Substitutions in a minibinder against a ClbS/DfsB family protein

The target was a ClbS/DfsB family four-helix bundle protein from Erysipelotrichaceae.

Target sequence: MARPKTKLELLEQATTQFDKLEDMIKQMTPQQQEANFTYDITGKKEAHWARDKNLRDVLIHLYEWQQLLLHWLKRNLDDGEQTPFLPAPYKWSSYGDMNVMFWEKHQQTSLEEAKTLLRQSHKTVMDVIASLSEDILFTKAKYPWVGTSNIASYCISATCAHYTWAIKKLKLAMKG

Starting minibinder sequence: MVERIIEFLEELLDEHPDDYDFELFHLILRFRAYKASGGSSADSEEELEEIMEDFKELMESMGIDVSGLL

Backbone model:
């Protein structure tokens, strides 16, 4: 799919990729859904290969990044603040530590709870995107706290692009 | 050089299939944050090395030769 260039395209692609992710999970048996991944990570350098042990870990990772988006939009658009996307003390140079903190936070979160969290978060993100104008979403450098990017890029990253990432990881896990 | 890399990544993001959108966007944000700091933090040289390593790894994964850019 091409990168979304309009609000309608963004909403459609986010829906399509979320539905695809859910359909993939539904094709897994309950045993497969609960099992730790067994794929070979030799030669894979990204930290998430070692961090994410099972489906629950993948789903809470998606959820937490969506919560970052929602919190960021609320503080800046609704509350009139001028805050960065990553919460203190994290910076883009050290955001891997934040991902580990998210992972640690959810080690007592059940798979069914993770599914519920993500589904509710997805709906909330979709409602927020739908509430914003094309100009707010797609105009580059609209606000200082967006930098030279646009809000739509952060929304794409938290939805359709992140779901595509999760789908690729789960496909590999199902082979292994 | 950082600004040129950002421009290159932005062009890739606009034209590339969505398989790498997440990774490309996050690299762009990391380079922008580095540039905005002016490279003046105590850890700036180590920070740039880490970003550059991840950039090269992503380009290798995408099959893109960036030796002429660097």
């Amino acid at each position: 799919m091409a990168r979304p260039k309009t609000k309608l395209e963004l909403l459609e692609q986010a829906t399509t990729q979320f539905d695809k992710l859910e359909d993939m999970i539904k094709q897994m048996t309950p045993q497969q859904q609960e099992a730790n991944f067994t794929y070979d990570i030799t030669g894979k350098k990204e930290a998430h290969w070692a961090r994410d042990k099972n489906l629950r870990d993948v789903l809470i990772h998606l959820y937490e990044w969506q919560q970052l988006l929602l919190h960021w939009l609320k503080r800046n658009l609704d509350d009139g603040e001028q805050t960065p996307f990553l919460p203190a003390p994290y910076k883009w140079s050290s955001y891997g530590d934040m991902n580990v903190m998210f992972w640690e936070k959810h080690q007592q979160t059940s798979l069914e709870e993770a599914k519920t969290l993500l589904r509710q978060s997805h709906k909330t993100v979709m409602d927020v995107i739908a509430s914003l104008s094309e100009d707010i979403l797609f105009t580059k450098a609209k606000y200082p706290w967006v930098g030279t990017s646009n809000i739509a890029s952060y929304c794409i990253s938290a939805t359709c692009a992140h779901y595509t990432w999760a789908i690729k990881k789960l496909k590999l896990a199902m082979k292994g | 050089m950082v600004e040129r890399i950002i421009e290159f990544l932005e062009e890739l993001l606009d034209e590339h299939p969505d398989d790498y959108d997440f990774e490309l966007f996050h690299l762009i944000l990391r380079f922008r944050a580095y540039k905005a700091s002016g490279g003046s933090s105590a850890d700036s040289e180590e920070e740039l090395e880490e970003i550059m390593e991840d950039f090269k790894e992503l380009m290798e994964s995408m099959g893109i030769d960036v030796s002429g850019l660097l």

Nothing was tested in the laboratory, and all structures and binding effects described here are computed predictions.

The first mutant, Phe22Trp with Glu47Ile and Glu50Ala, ranked higher than the starting design. In binder helix 2, Phe22 had rested against target Ala161 and His162. The larger tryptophan kept both, reached Ser157 and Trp165, and hydrogen-bonded to His162. In helix 3, Ile47 retained the contact with target Ser93, while Ala50 lost a marginal one. Binder Glu23 also gained a salt bridge to target Lys168. Fuller coverage by tryptophan may explain the gain, although its effect was not isolated. This mutant became the baseline.

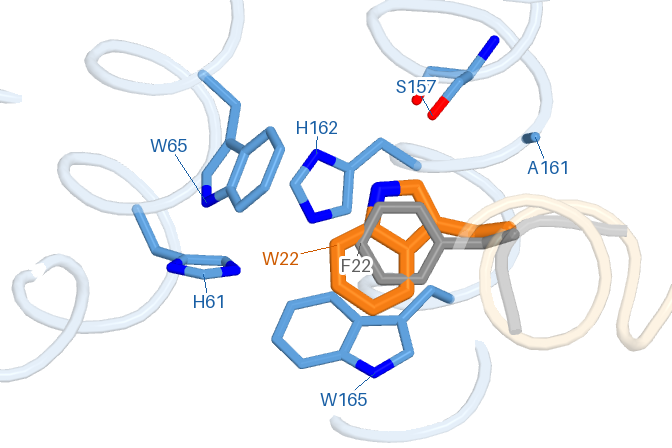
Phe22Trp (old side chain gray, new orange) is shown with target Trp65, Ser157, Ala161, His162 and Trp165 (blue). Each close-up shows one of several predicted models, with close polar atoms joined by dashes; the description keeps to bonds found in a majority of the models.

His26Tyr, Leu29Ile and Arg32Leu, all in helix 2, together scored below the baseline. Tyr26 preserved the histidine's contacts with target Trp65 and Trp92 and its hydrogen bond to Ser157. However, Ile29 held only Trp92, where leucine had also reached Tyr154, and nonpolar Leu32 could not replace the arginine's hydrogen bonds to target Thr148 and Ser149. Either loss could have contributed.

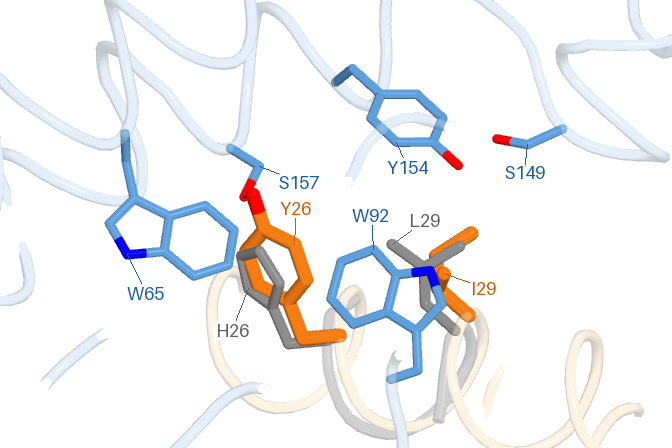
His26Tyr and Leu29Ile are shown with target Trp65, Trp92, Tyr154 and Ser157.

The combination of Leu29Phe, Arg30His and Ile47Arg was predicted to be very harmful. No reliable binding arrangement emerged, so the new contacts could not be assessed. Leu29 and Arg30 had both lain against target Trp92, with Tyr154 and Tyr95 as their respective other partners, and Ile47 had met Ser93. Rigid rings may have fitted this aromatic surface poorly, but the new charge at 47 could also have been responsible.

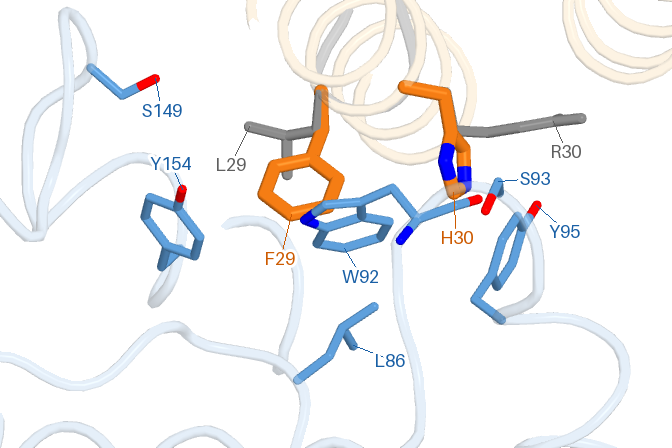
Leu29Phe and Arg30His, overlaid on the earlier pose, are shown with target Trp92, Tyr95 and Tyr154.

Asp19Thr alone ranked far lower, and the binder could no longer be placed with confidence. Asp19, in the loop before helix 2, had formed a backbone hydrogen bond to target Lys168. Threonine offers the same backbone groups, so the aspartate side chain may have helped to shape the loop or supplied a useful negative charge near the lysine.

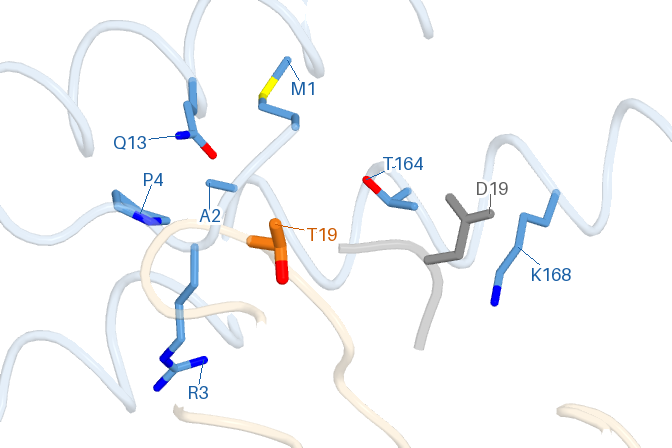
Asp19Thr, overlaid on the earlier pose, is shown with target Arg3, Thr164 and Lys168.

Leu29Met was expected to hurt binding. Methionine lay against target Trp92 and Tyr154 just as leucine had, so the contacts did not explain the decline, and the baseline was kept.

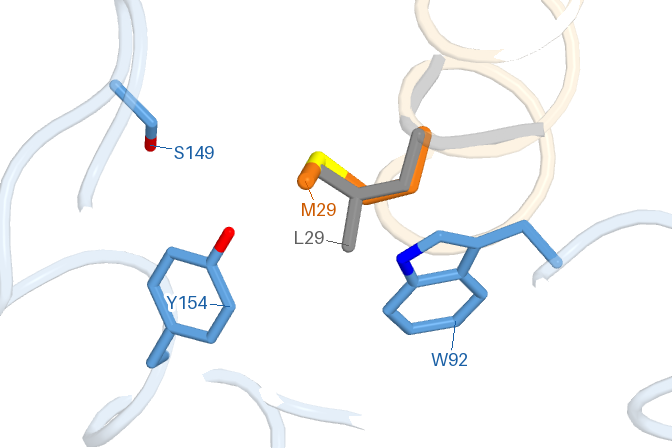
Leu29Met is shown with target Trp92, Ser149 and Tyr154.

A mutant combining His26Leu, Leu29Met and Lys35Arg scored far above the baseline. Leu26 gave up the histidine's hydrogen bond to target Ser157 and its contact with Trp92, settling against Trp65 and Tyr95. Met29 kept Trp92 and Tyr154, and position 35 had no lasting target contact before or after. Elsewhere, binder Phe25 gained Trp92 and Asp19 gained Thr164, while Asp18 lost Met1 and Asp21 lost Ala161. Since Leu29Met alone had been unfavorable, the likeliest explanation was that nonpolar leucine suited the aromatic surroundings of position 26, though this was not tested separately. All three substitutions were carried forward.

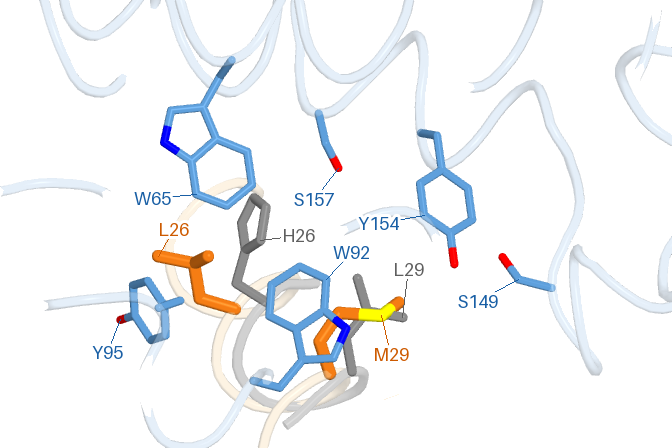
His26Leu and Leu29Met are shown with target Trp65, Trp92, Tyr95, Tyr154 and Ser157.

Leu24Ile was predicted to be harmless, ranking about level with the new baseline. Neither side chain at this helix 2 position engaged the target consistently, and the substitution was not retained.

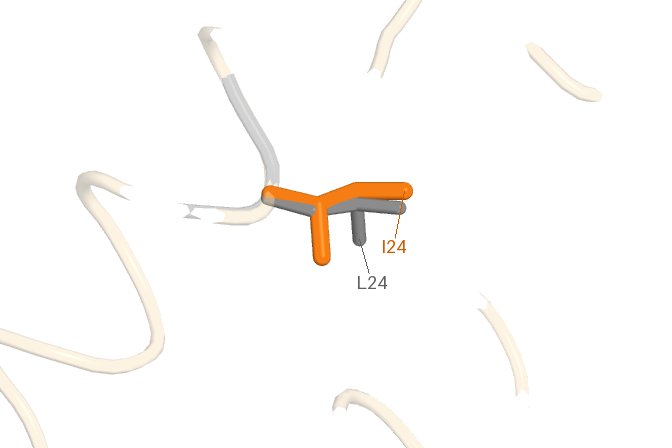
Leu24Ile is shown, with no target residue close enough to be drawn.

Together, Phe25Trp, Met29Gln and Arg32Lys were predicted to destabilize the complex severely. The binder adopted a different pose. Trp25 met target Trp65, Trp92 and Tyr95, abandoning the phenylalanine's contacts with Tyr154 and Ser157. Gln29 hydrogen-bonded to Tyr95 instead of lying against Trp92 and Tyr154, and Lys32 touched Glu46, whereas arginine had bonded to Thr148. A polar amide at 29 may have removed a hydrophobic anchor.

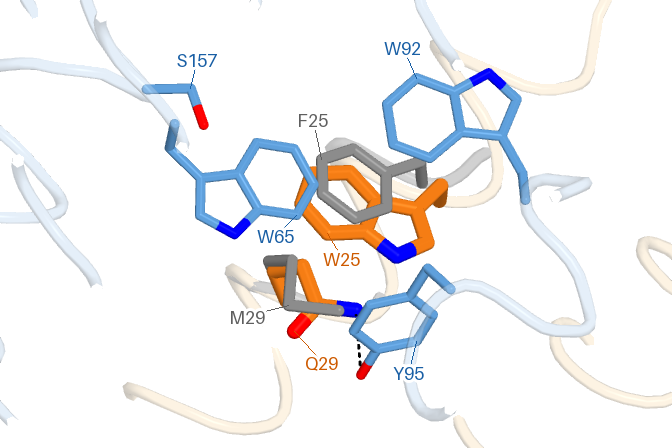
Phe25Trp and Met29Gln are shown with target Trp65, Trp92, Tyr95 and Ser157, with the old binder overlaid on the new pose.

Leu58Ile was predicted to stabilize the complex. Leucine at this helix 3 position had made no persistent target contact, whereas isoleucine reached Glu46. Binder Glu53 also gained contact with target Lys45, and Glu57 touched Lys44 and hydrogen-bonded to the Lys45 backbone. The altered branching may have seated helix 3 more closely against this target loop. The mutant became the baseline.

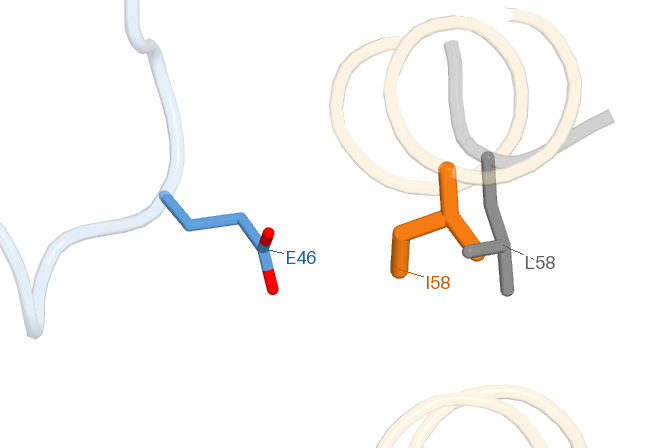
Leu58Ile is shown with target Glu46.

With Asp14Glu, Asp19Gln and Ala33Leu, the design scored far below the baseline. In helix 1, Glu14 traded a faint contact with target Lys5 for a salt bridge to Lys140, and Leu33 stayed against Trp92. Gln19, however, lost the aspartate's hold on target Thr164 and Lys168. The pose shifted, separating binder Trp22 from Trp165, Glu23 from Lys168 and Glu53 from Lys45. Given the Asp19Thr result, removal of Asp19 was the leading suspect.

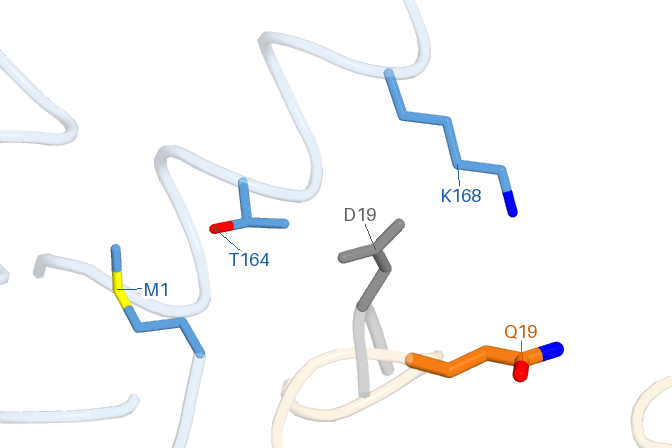
Asp19Gln is shown with target Met1, Thr164 and Lys168.

Phe25Pro was expected to hurt greatly and yielded no dependable model of the complex. The phenyl ring had covered target Trp92, Tyr154 and Ser157. Proline removes that surface and lacks the backbone NH needed within a helix, so it probably disrupted both the interface and helix 2.

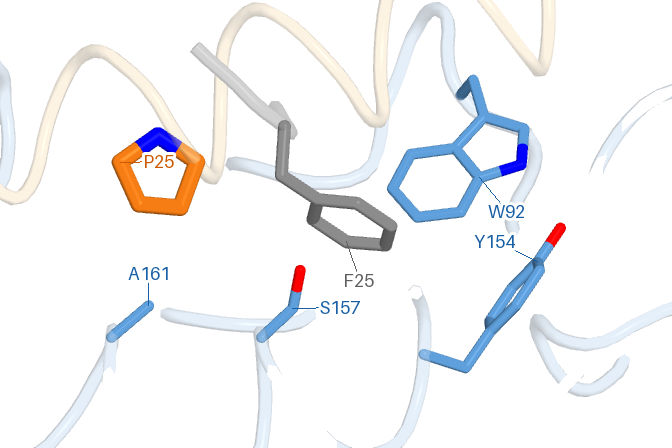
Phe25Pro is shown with target Trp92, Tyr154, Ser157 and Ala161.

The mutant carrying Phe25Trp, Arg32Lys and Glu45Gln ranked about the same as the baseline. Trp25 kept the phenylalanine's partners and added target Trp65 and a hydrogen bond to Ser157, but binder Leu26 exchanged Trp65 for Trp92, perhaps offsetting the gain. Lys32 bonded to target Thr148 in place of Ser149, and binder position 45 stayed out of the interface. The tolerance of Trp25 and Lys32 here pointed to Met29Gln as the cause of the earlier decline. None was adopted.

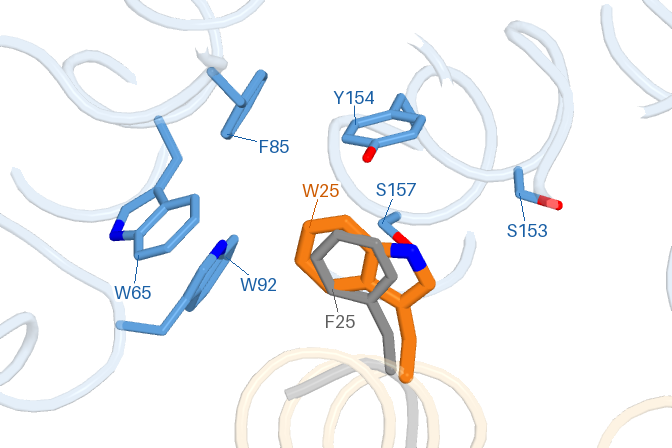
Phe25Trp is shown with target Trp65, Trp92, Tyr154 and Ser157.

Glu23Gln, Phe25Ile and Ile47Leu were jointly predicted to be very harmful, leaving the binder's placement uncertain. Gln23 lacked the charge for the salt bridge to target Lys168, and Ile25 offered less surface to Trp92, Tyr154 and Ser157 than an aromatic ring. Leu47 was a milder change beside Ser93, but the individual effects could not be separated.

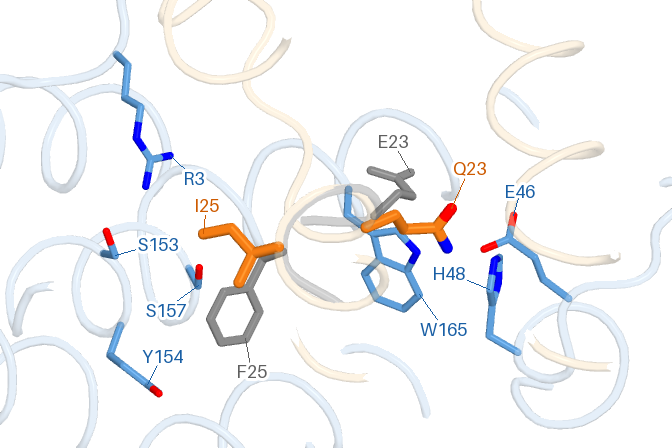
Phe25Ile and Glu23Gln, overlaid on the earlier pose, are shown with target Tyr154, Ser157 and Trp165.

Asp21Ala with Phe25Trp and Ile51Leu scored level with the baseline and did not replace it. Ala21 lost the salt bridge to target Arg3 and only grazed Arg3 and Ala161. Trp25 again added Trp65, position 51 made no regular target contact, and binder Arg32 lost its bond to Ser149. The salt bridge thus appeared dispensable, unless the tryptophan compensated for it.

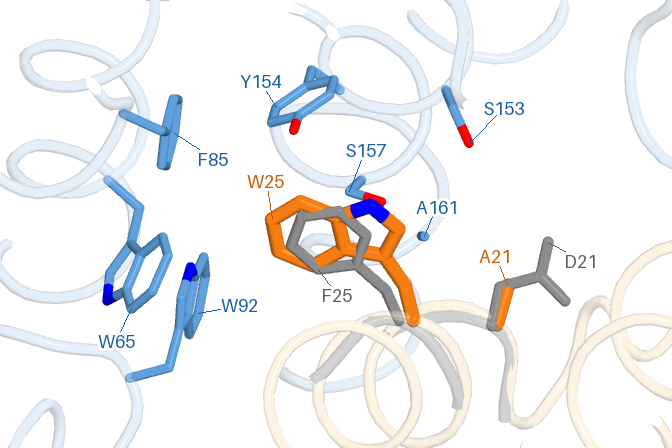
Phe25Trp and Asp21Ala are shown with target Trp65, Trp92, Tyr154, Ser157 and Ala161.

Leu26Gln, Asp54Pro and Glu57Pro ranked far lower as a group. Gln26 hydrogen-bonded to target Tyr95 but lost Trp65. Pro54, like the aspartate, only brushed the target, while Pro57 lost the glutamate's contact with Lys44 and its hydrogen bonds to the Lys45 and Glu46 backbone. Binder Ile47 and Glu53 also lost contacts, and Glu23 came near the like-charged target Glu46. The prolines probably distorted helix 3, and polarity at 26 may have added to the cost.

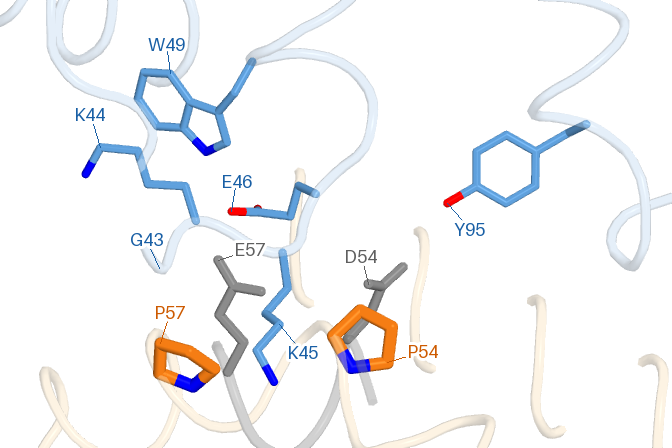
Glu57Pro and Asp54Pro are shown with target Lys44, Lys45, Glu46 and Tyr95.

The best design was the baseline established by Leu58Ile, which also carried Phe22Trp, His26Leu, Leu29Met, Lys35Arg, Glu47Ile and Glu50Ala. It ranked far higher than the starting design, and its interface was predicted with confidence.

Final sequence: MVERIIEFLEELLDEHPDDYDWELFLLIMRFRAYRASGGSSADSEEILEAIMEDFKEIMESMGIDVSGLL

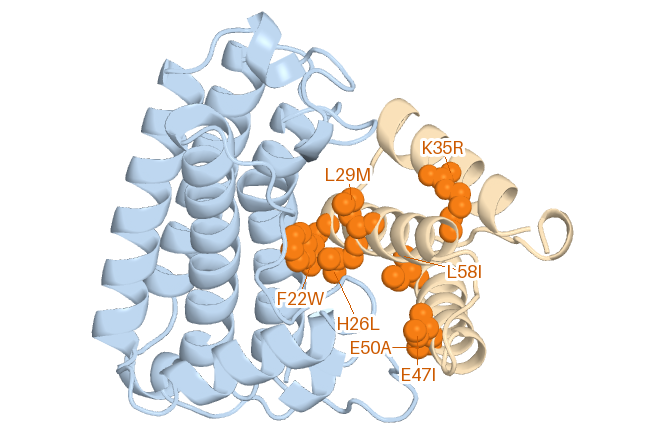
The final complex is shown with the target in pale blue, the binder in pale orange and the side chains that differ from the start as orange spheres.

Overall, the predictions favored a hydrophobic face on binder helix 2 against the target's aromatic surface. This meant tryptophan at 22 against target His162 and Trp165, phenylalanine or tryptophan at 25, leucine at 26 against Trp65 and Tyr95, and methionine or leucine at 29 against Trp92 and Tyr154. At the edges, the favored binder residues were Asp19 and Glu23 near target Lys168, arginine or lysine at 32 near Thr148 and Ser149, and an intact helix 3 presenting Glu53, Glu57 and Ile58 to the Lys44–Glu46 loop. The predictions argued against replacing Asp19, placing proline within the helices, or putting glutamine at 26 or 29, although several of these preferences rested on combined substitutions.